Minibinder mutations against a Propionibacteriales sugar phosphate isomerase/epimerase

Target sequence: MVKLAFSKPTRDAEGQRLLFDRYQQAGYDGLQLKGNQYSPYLDDPARFQAEWGSDPAHVSSLITMNPLDEDGKERLRTLFRFAAAVGSERVVLCHDVPRVGLTDDDLADIARMMSGLGQEASDQGVRLSLHHHTNEPVMHRRDFDVFFDAVQDKAVSLTVDTGHLMKSEVLDIAGLIRDLAPVIDNVHLKDYEDGQFRLLGQGTVEFGDIIDALTTLDASATLCVDEESRAEIFEGMEVSQRFLEGRLVAR

Starting binder: DISEEEAEELIDELRRAYEDDEFDDDDNYYLSYKAFRILFKFMRNNPNPELRWEFEFVIDKIFL

Predicted structure:
């Protein structure tokens, strides 16, 4: 069966404790952690496991925004080592520059540079996955085509985000998922309406067609409820799981 | 190159801009990437844990 993760920012250790204590009971197979939930432990993965548990489900993926200059690459390499040490499957990386002013050649150059980093991650058993984002280099169909044509050795995978696709007016989200299925390793399920991310089922994203398209993904691909609405943590977990219940099993 | 107090002010500026929905596709995204790079460099060098939580939370809201 497809793995389902949950991801939501927290403001303090109390929120992180709630997240870690409740997600499995709420029906999630893992967590995708935000930076404040893991970054204090990057140089001490054993302390992370002592304080938060050694179950790799607690850290199935790690998401980051990280500069890709030499200093930033060094931090990213530390993150790969942390991920390997705690048993994380994936590092999900956002770009560190806006789209404006970039050419197709610039996108291809970024893809080739990221392929080197993806190989470093893969050498440690960790997937590097690009999170596309509104106003970042890869967001509309041509960008995906240019970038992933330039990726070397399949070293970089794609995390598709349904909320950012809707926000950026990419309306055939299901069609894009089907066309890019060979490179997709992770999908952020995120709803959107009128300038705000919403709880699943409470925005305008057409999840029926999207869920049909998800059946074209490799069996190893994961789904993630990337909960960035204004909901509290437990409401976010329960409403989203209730929305997906039955919808994912039918496929 | 910035002080802890300057980092706090910059994080607060980004948080308020996000909370007030002042970001758009143009100027504010460019400024937020510049601010991100300044803060990222600051945080590499022994940041206050509370300030790191604030930074990472704000980055999540704006960029992730």
């Amino acid at each position: 069966m497809v793995k389902l993760a949950f991801s939501k920012p927290t403001r303090d250790a109390e929120g992180q404790r709630l997240l870690f204590d409740r997600y499995q009971q709420a029906g999630y197979d893992g967590l995708q952690l935000k930076g404040n939930q893991y970054s204090p432990y990057l140089d001490d993965p054993a302390r992370f496991q002592a304080e938060w548990g050694s179950d790799p489900a607690h850290v199935s993926s790690l998401i980051t925004m990280n500069p890709l200059d030499e200093d930033g690459k060094e931090r990213l390499r530390t993150l790969f080592r942390f991920a390997a040490a705690v048993g994380s499957e994936r590092v999900v990386l956002c770009h560190d520059v806006p789209r404006v002013g970039l050419t197709d050649d610039d996108l291809a150059d970024i893809a080739r540079m990221m392929s080197g980093l993806g190989q470093e991650a893969s050498d440690q058993g960790v997937r590097l996955s690009l999170h596309h984002h509104t106003n970042e280099p890869v967001m509309h169909r041509r960008d995906f085509d240019v970038f992933f044509d330039a990726v070397q050795d399949k070293a970089v995978s794609l995390t598709v985000d349904t909320g950012h696709l809707m926000k950026s007016e990419v309306l055939d989200i299901a069609g894009l998922i089907r066309d890019l299925a060979p490179v997709i390793d992770n999908v952020h399920l995120k709803d959107y309406e009128d300038g705000q991310f919403r709880l699943l089922g409470q925005g305008t994203v057409e999840f029926g067609d999207i869920i049909d398209a998800l059946t074209t993904l490799d069996a190893s691909a994961t789904l993630c409820v990337d909960e960035e609405s204004r909901a509290e943590i437990f409401e976010g977990m329960e409403v989203s799981q209730r929305f997906l219940e039955g919808r994912l099993v039918a496929r | 190159d910035i002080s802890e107090e300057e980092a706090e002010e910059l994080i607060d500026e980004l948080r308020r801009a996000y909370e007030d929905d002042e970001f758009d596709d143009d100027d504010n995204y460019y400024l937020s990437y510049k601010a991100f790079r300044i803060l990222f460099k600051f945080m590499r060098n022994n940041p206050n844990p509370e300030l790191r939580w604030e930074f990472e939370f704000v980055i999540d809201k704006i960029f992730l």

Every structure and outcome here is a prediction, with no affinity measurement behind it.

Candidate 1. Alanine in place of binder Tyr33 and tyrosine in place of Leu64 score far below the starting design, which is the first reference. In that reference, Tyr33 on helix 2 lies against target Met65, Asp96, Val97 and Pro98 and hydrogen-bonds to Glu136, while the C-terminal Leu64 rests on target Ile63, Thr64, Met65 and Cys94. The candidate has no reliable pose. Alanine cannot supply that hydrogen bond, and tyrosine may crowd the terminal site, but the effects cannot be separated.

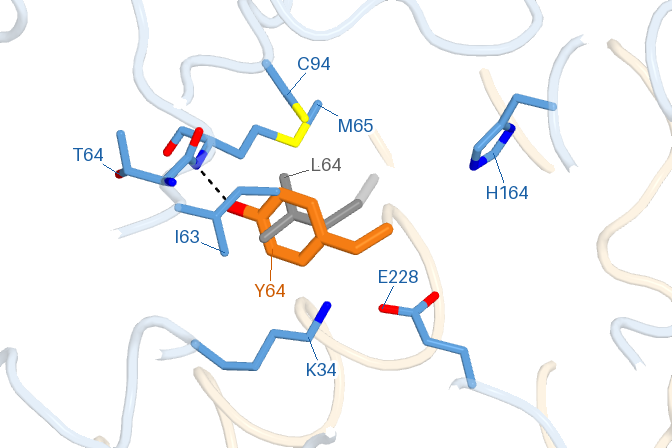
Tyrosine in place of Leu64 near target Ile63, Met65 and Cys94, with the old side chain gray, the new one orange and target residues blue. The close-ups each come from a single predicted structure, whose polar contacts are dashed; the text goes by what most predictions agree on, which may be fewer bonds.

Candidate 2. With lysine in place of Tyr33, asparagine in place of Glu56 and serine in place of Asp60, the binder is strongly disfavored by the calculation. On helix 3 of the reference, Glu56 touches target Gly35 and Asn36 and forms a salt bridge with Arg75, while Asp60 pairs with target Lys34. Both acidic groups disappear, and without a dependable pose no single mutation can be blamed.

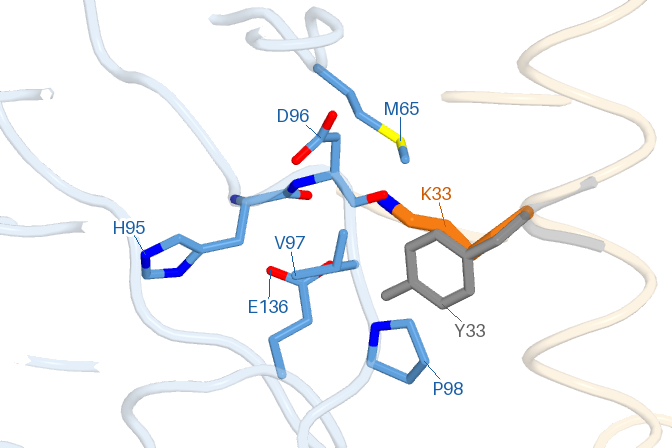
Lysine in place of Tyr33, laid onto the earlier design's pose, near target Met65, Asp96 and Glu136.

Candidate 3. Leucine in place of Arg52, together with lysine in place of Glu56, is expected to reduce affinity sharply. Arg52 on helix 3 ordinarily leans on target Pro40. No convincing complex emerges, but reversing the charge at position 56 would put a positive group near target Arg75, a plausible liability.

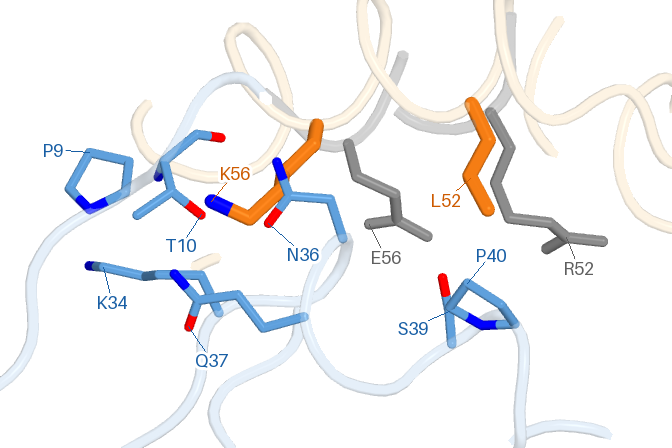
Lysine in place of Glu56 and leucine in place of Arg52, laid onto the earlier design's pose, near target Asn36, Ser39 and Pro40.

Candidate 4. The combination of lysine in place of Tyr33 and aspartate in place of Glu56 is far inferior by the score. Its placement on the target is again uncertain. Aspartate keeps the negative charge but is one carbon shorter, so reach may matter at position 56, although the accompanying lysine clouds that inference.

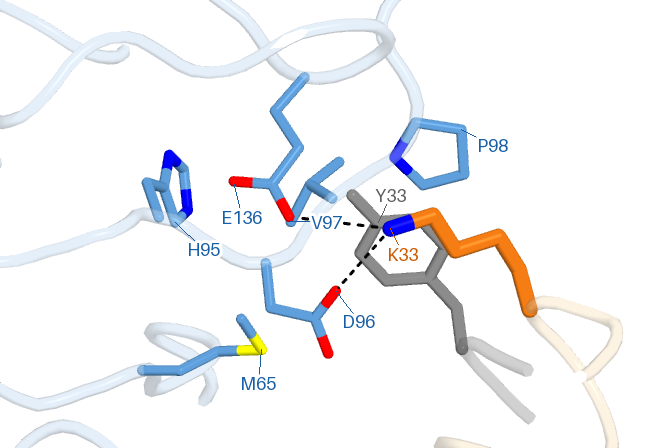
Lysine in place of Tyr33 near target Asp96, Val97 and Glu136.

Candidate 5. Alanine in place of Arg37 and glutamate in place of Asp60 score well below the reference, by a large margin. Arg37 on helix 2 holds target Asp96 through a salt bridge and a backbone hydrogen bond, both beyond alanine's side chain. Asp60 already lies near the like-charged target Glu228, and a longer acid might worsen the repulsion. No trustworthy pose is available to test either idea.

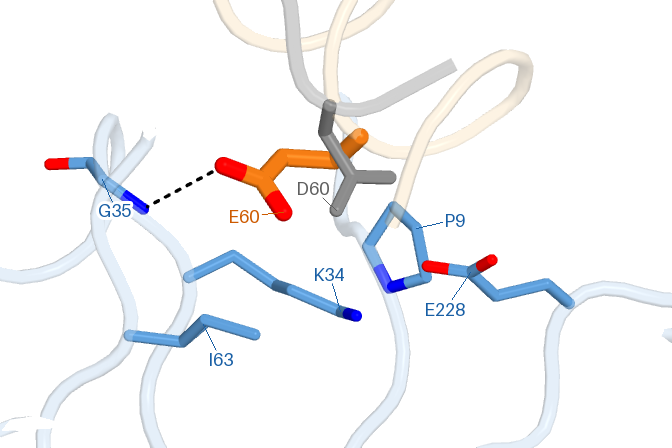
Glutamate in place of Asp60 near target Lys34 and Glu228.

Candidate 6. The calculation disfavors lysine in place of Asp24, tryptophan in place of Tyr33 and asparagine in place of Phe57. Loop position 24 goes from no lasting contact to grazing target Asn135. Trp33 covers the tyrosine's patch and adds target His95, but loses the hydrogen bond to Glu136. On helix 3, Phe57 lies against target Pro9, Thr10 and Arg11, whereas Asn57 only brushes Asn36. Broader packing at position 33 apparently cannot offset the other changes.

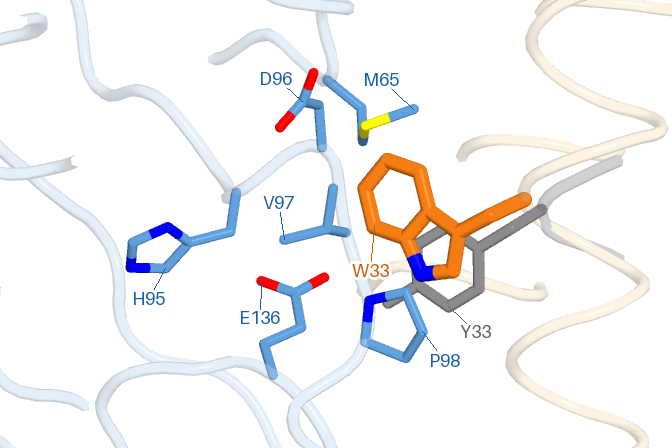
Tryptophan in place of Tyr33 near target Met65, His95, Pro98 and Glu136.

Candidate 7. Glutamine in place of Asp24, with lysine in place of Arg44, is expected to enhance affinity. Neither residue at position 24 keeps hold of the target. On helix 2, Arg44 hydrogen-bonds to the backbone of target Asp71, while Lys44 packs against that residue and forms a salt bridge with it. Binder Tyr33 also gains packing on target Glu136, and binder Asp60 a hydrogen bond to the target Gly35 backbone. The new charge pair is a likely contributor, though it is not tested alone. Both mutations enter the reference.

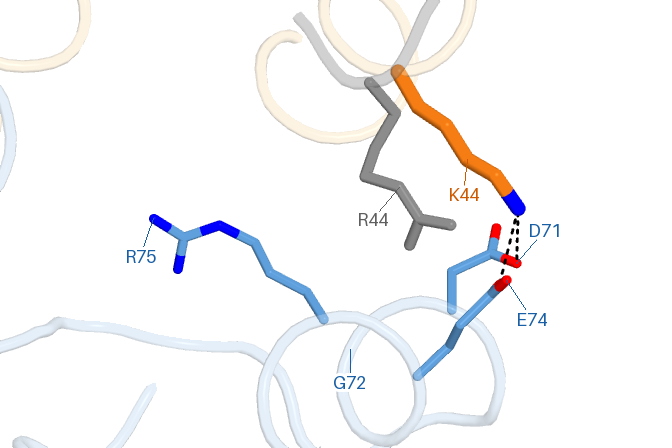
Lysine in place of Arg44 near target Asp71, Gly72 and Arg75.

Candidate 8. Tyrosine in place of Phe23 and phenylalanine in place of Tyr30 score about level with the reference, which is retained. Loop position 23 remains without steady contact. On helix 2, Phe30 rests on target Pro98 as the tyrosine does, suggesting that the hydroxyl adds little.

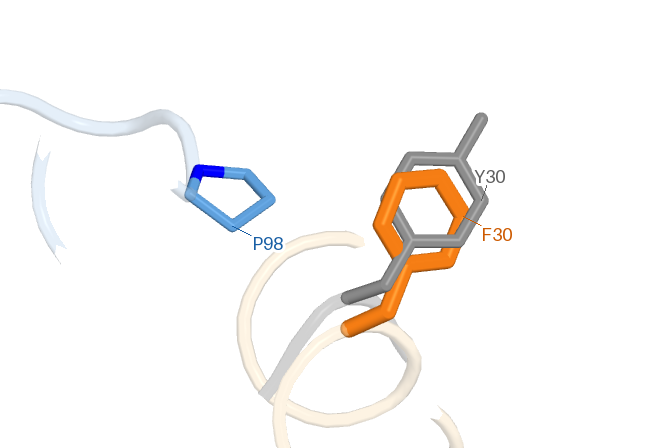
Phenylalanine in place of Tyr30 beside target Pro98.

Candidate 9. A large drop in predicted affinity follows from alanine in place of Glu56 and isoleucine in place of Phe63. Phe63, late in helix 3, lies on target Met65 and hydrogen-bonds through its backbone to His133. The branched isoleucine may fit the methionine less well than a flat ring, and alanine strips away the Glu56 carboxylate. The pose is too uncertain to apportion the loss.

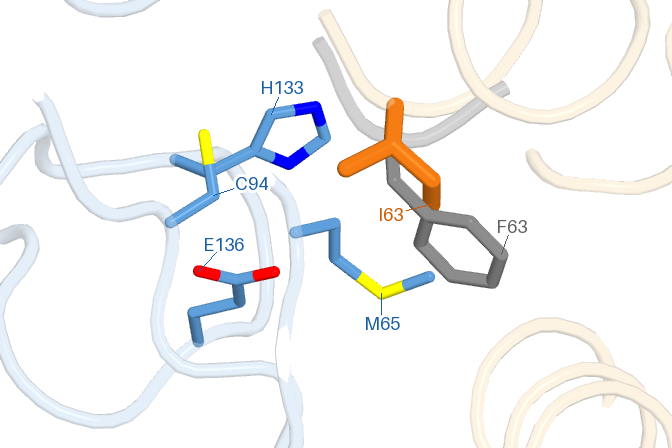
Isoleucine in place of Phe63 near target Met65, Cys94 and His133.

Candidate 10. With arginine in place of Tyr30 and leucine in place of Arg37, the design is inferior by the score. Arg30 keeps contact with target Pro98 and extends to Val100. Leu37 settles on target Pro67, abandoning the salt bridge and hydrogen bond to Asp96. The hydrogen bond to target Glu136 passes from binder Tyr33 to Tyr29. As in candidate 5, removing Arg37 accompanies a decline, suggesting that its charge pairing matters.

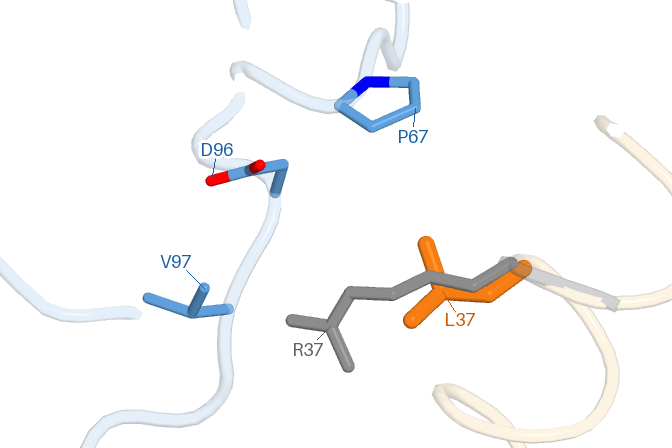
Leucine in place of Arg37 near target Pro67, Asp96 and Val97.

Candidate 11. Glutamate in place of Tyr30, lysine in place of Tyr33 and glutamate in place of Leu64 are together favored by the calculation. Glu30 touches target Pro98 and Val100 and hydrogen-bonds to the Arg99 backbone. Lys33 gives up much of the ring's packing but forms a salt bridge with target Glu136 and a hydrogen bond to the Val97 backbone, and its charge suits a site flanked by Asp96 and Glu136. Glu64 keeps most of the leucine's packing while hydrogen-bonding to the target Met65 backbone and, through its own backbone, to His131. All three are carried forward. Since Lys33 is tolerated here, the loss of Glu56 becomes the stronger suspect in candidates 2 and 4.

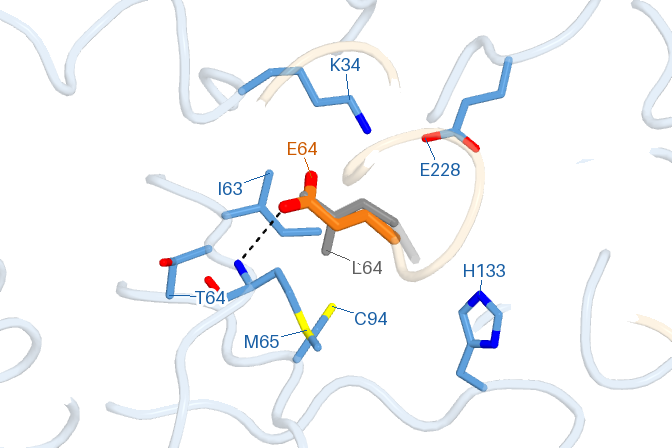
Glutamate in place of Leu64 near target Lys34, Ile63, Met65 and Cys94.

Candidate 12. Threonine in place of Ser3, lysine in place of Glu5 and glycine in place of Asp21 score far below the new reference, and no reliable pose is found. None of the original residues, in helix 1 or its flanking loops, steadily touches the target, so contacts do not explain the result.

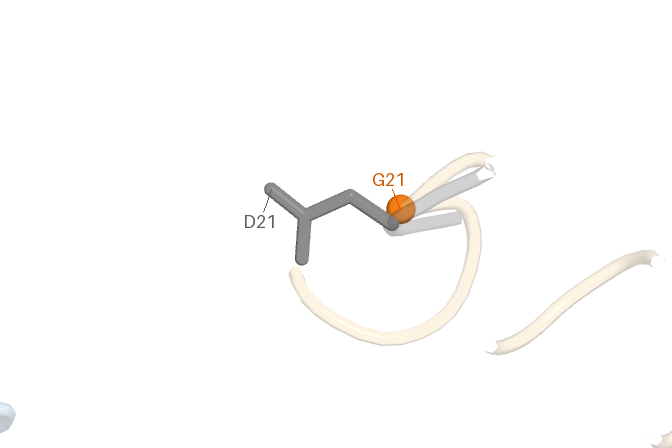
Glycine in place of Asp21, laid onto the earlier design's pose, with no target residue close enough to draw.

Candidate 13. Arginine in place of Lys33 and leucine in place of Phe63 are expected to reduce affinity greatly. Arg33 keeps the salt bridge to target Glu136 and adds packing on Met65, while its backbone partner shifts from Val97 to His95. Leu63 preserves the phenylalanine's contacts and adds target Cys94. Elsewhere, binder Glu30 and Glu56 lose hydrogen bonds, although Glu56 regains its salt bridge to target Arg75. These exchanges hardly account for so large a drop, but both candidates lacking the ring at position 63 fare poorly.

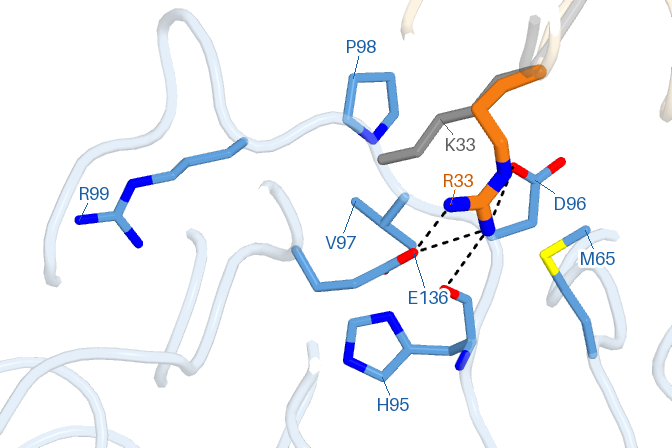
Arginine in place of Lys33 near target His95, Asp96, Val97 and Glu136.

Candidate 14. The calculation heavily disfavors arginine in place of Asp26 combined with aspartate in place of Glu30. Early in helix 2, Arg26 turns a glancing contact with target Asn135 into a hydrogen bond. The shorter Asp30 keeps target Pro98 but no longer reaches Val100 or the Arg99 backbone. Binder Lys33 also loses its hydrogen bond to target Val97, and binder Asp60 its salt bridge to Lys34. These scattered losses may outweigh the gains.

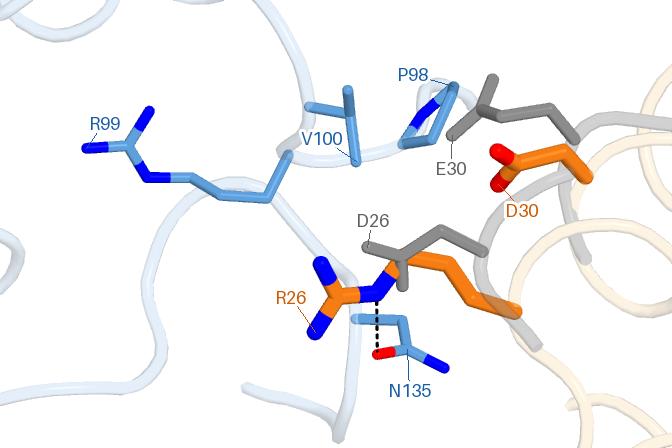
Aspartate in place of Glu30 and arginine in place of Asp26 near target Pro98, Arg99, Val100 and Asn135.

Candidate 15. Histidine in place of Phe36 and tyrosine in place of Trp53 prove inferior by the score. His36 on helix 2 keeps the packing on target Met65, Pro67 and Asp96 and adds a hydrogen bond to Asp96. Tyr53 on helix 3 occupies much of the tryptophan's site, with new hydrogen bonds to target Thr10, Asp12 and Asn36. Meanwhile binder Glu30 loses target Pro98 and Arg99. The added bonds may not repay the cost of drawing polar groups out of water.

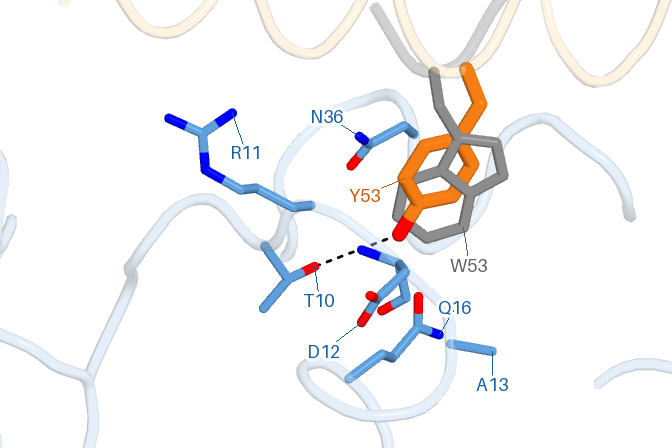
Tyrosine in place of Trp53 near target Thr10, Arg11, Asp12 and Asn36.

Candidate 16. With leucine in place of Phe57 and serine in place of Asp60, the binder scores above the reference. Leu57 only skims target Thr10, Arg11 and Asn36, where the ring packs on Pro9 and Arg11. Ser60 still touches target Lys34, giving up the salt bridge but also the like-charge encounter with Glu228. Farther off, binder Tyr18 engages target Arg230 and binder Asp21 hydrogen-bonds to target Gln196, while binder Tyr29 lets go of Asn135 and Glu136. Relieved repulsion and a shifted fit may explain the gain. Both mutations join the reference.

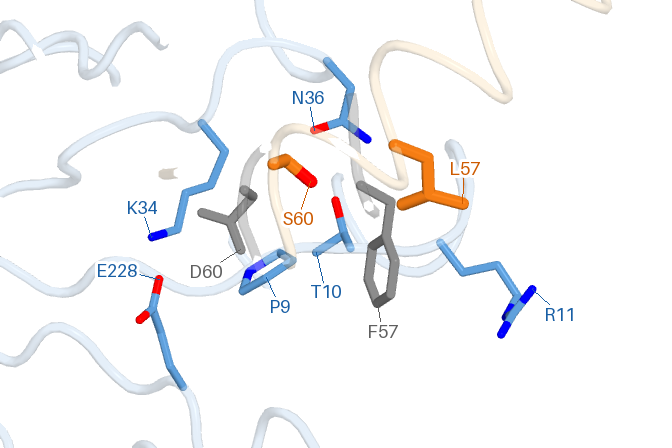
Serine in place of Asp60 and leucine in place of Phe57 near target Pro9, Arg11, Lys34 and Glu228.

Candidate 17. Lysine in place of Glu5, along with histidine in place of Phe36, is expected to reduce affinity. Position 5 remains uninvolved with the target. His36 hydrogen-bonds to target Asp96 and the Met65 backbone, but binder Gln24 loses contacts with target Lys167 and Phe197, and binder Lys33 its packing on Asp96. Both His36 candidates decline, hinting that the Met65 and Pro67 surface prefers a nonpolar ring.

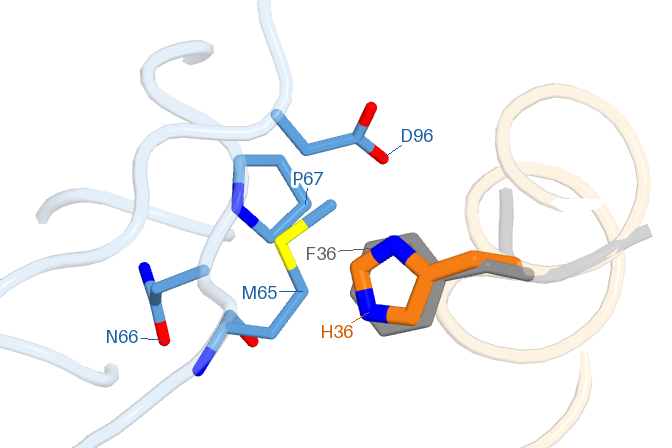
Histidine in place of Phe36 near target Met65, Pro67 and Asp96.

Candidate 16 is the best design overall, combining the mutations of candidates 7, 11 and 16. It scores far above the start and has a confidently predicted interface.

Final binder: DISEEEAEELIDELRRAYEDDEFQDDDNYELSKKAFRILFKFMKNNPNPELRWEFELVISKIFE

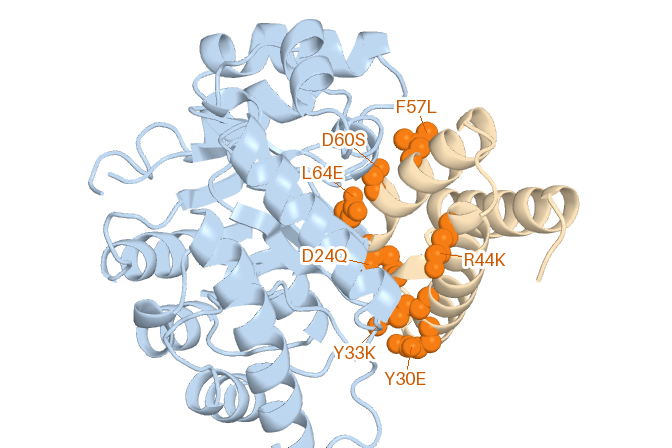
The final complex, with the target pale blue, the binder pale orange and side chains that differ from the start as orange spheres.

The predictions favor a nonpolar center surrounded by matched charges, though no mutation is tested singly. Binder Phe36, Ile59 and Phe63 cover target Met65, and Phe36 and Phe40 cover Pro67. Positive side chains suit the target's acids: Lys33 for Glu136, Arg37 for Asp96 and Lys44 for Asp71. Binder Trp53 and Glu56 lie against target Asn36, a small neutral Ser60 sits by Lys34, and Glu64 hydrogen-bonds to the target backbone at Gly35 and Met65. At the edge, binder Tyr18, Glu19 and Asp21 engage target Arg230, and binder Gln24 bonds to Lys167.

The calculations argue against replacing Glu56 or Arg37, putting histidine at position 36 or an aliphatic residue at 63, and probably against keeping an acid at 60, near target Glu228. Extra hydrogen bonds alone do not ensure a better prediction, and even mutations without direct target contact can undo the modelled complex.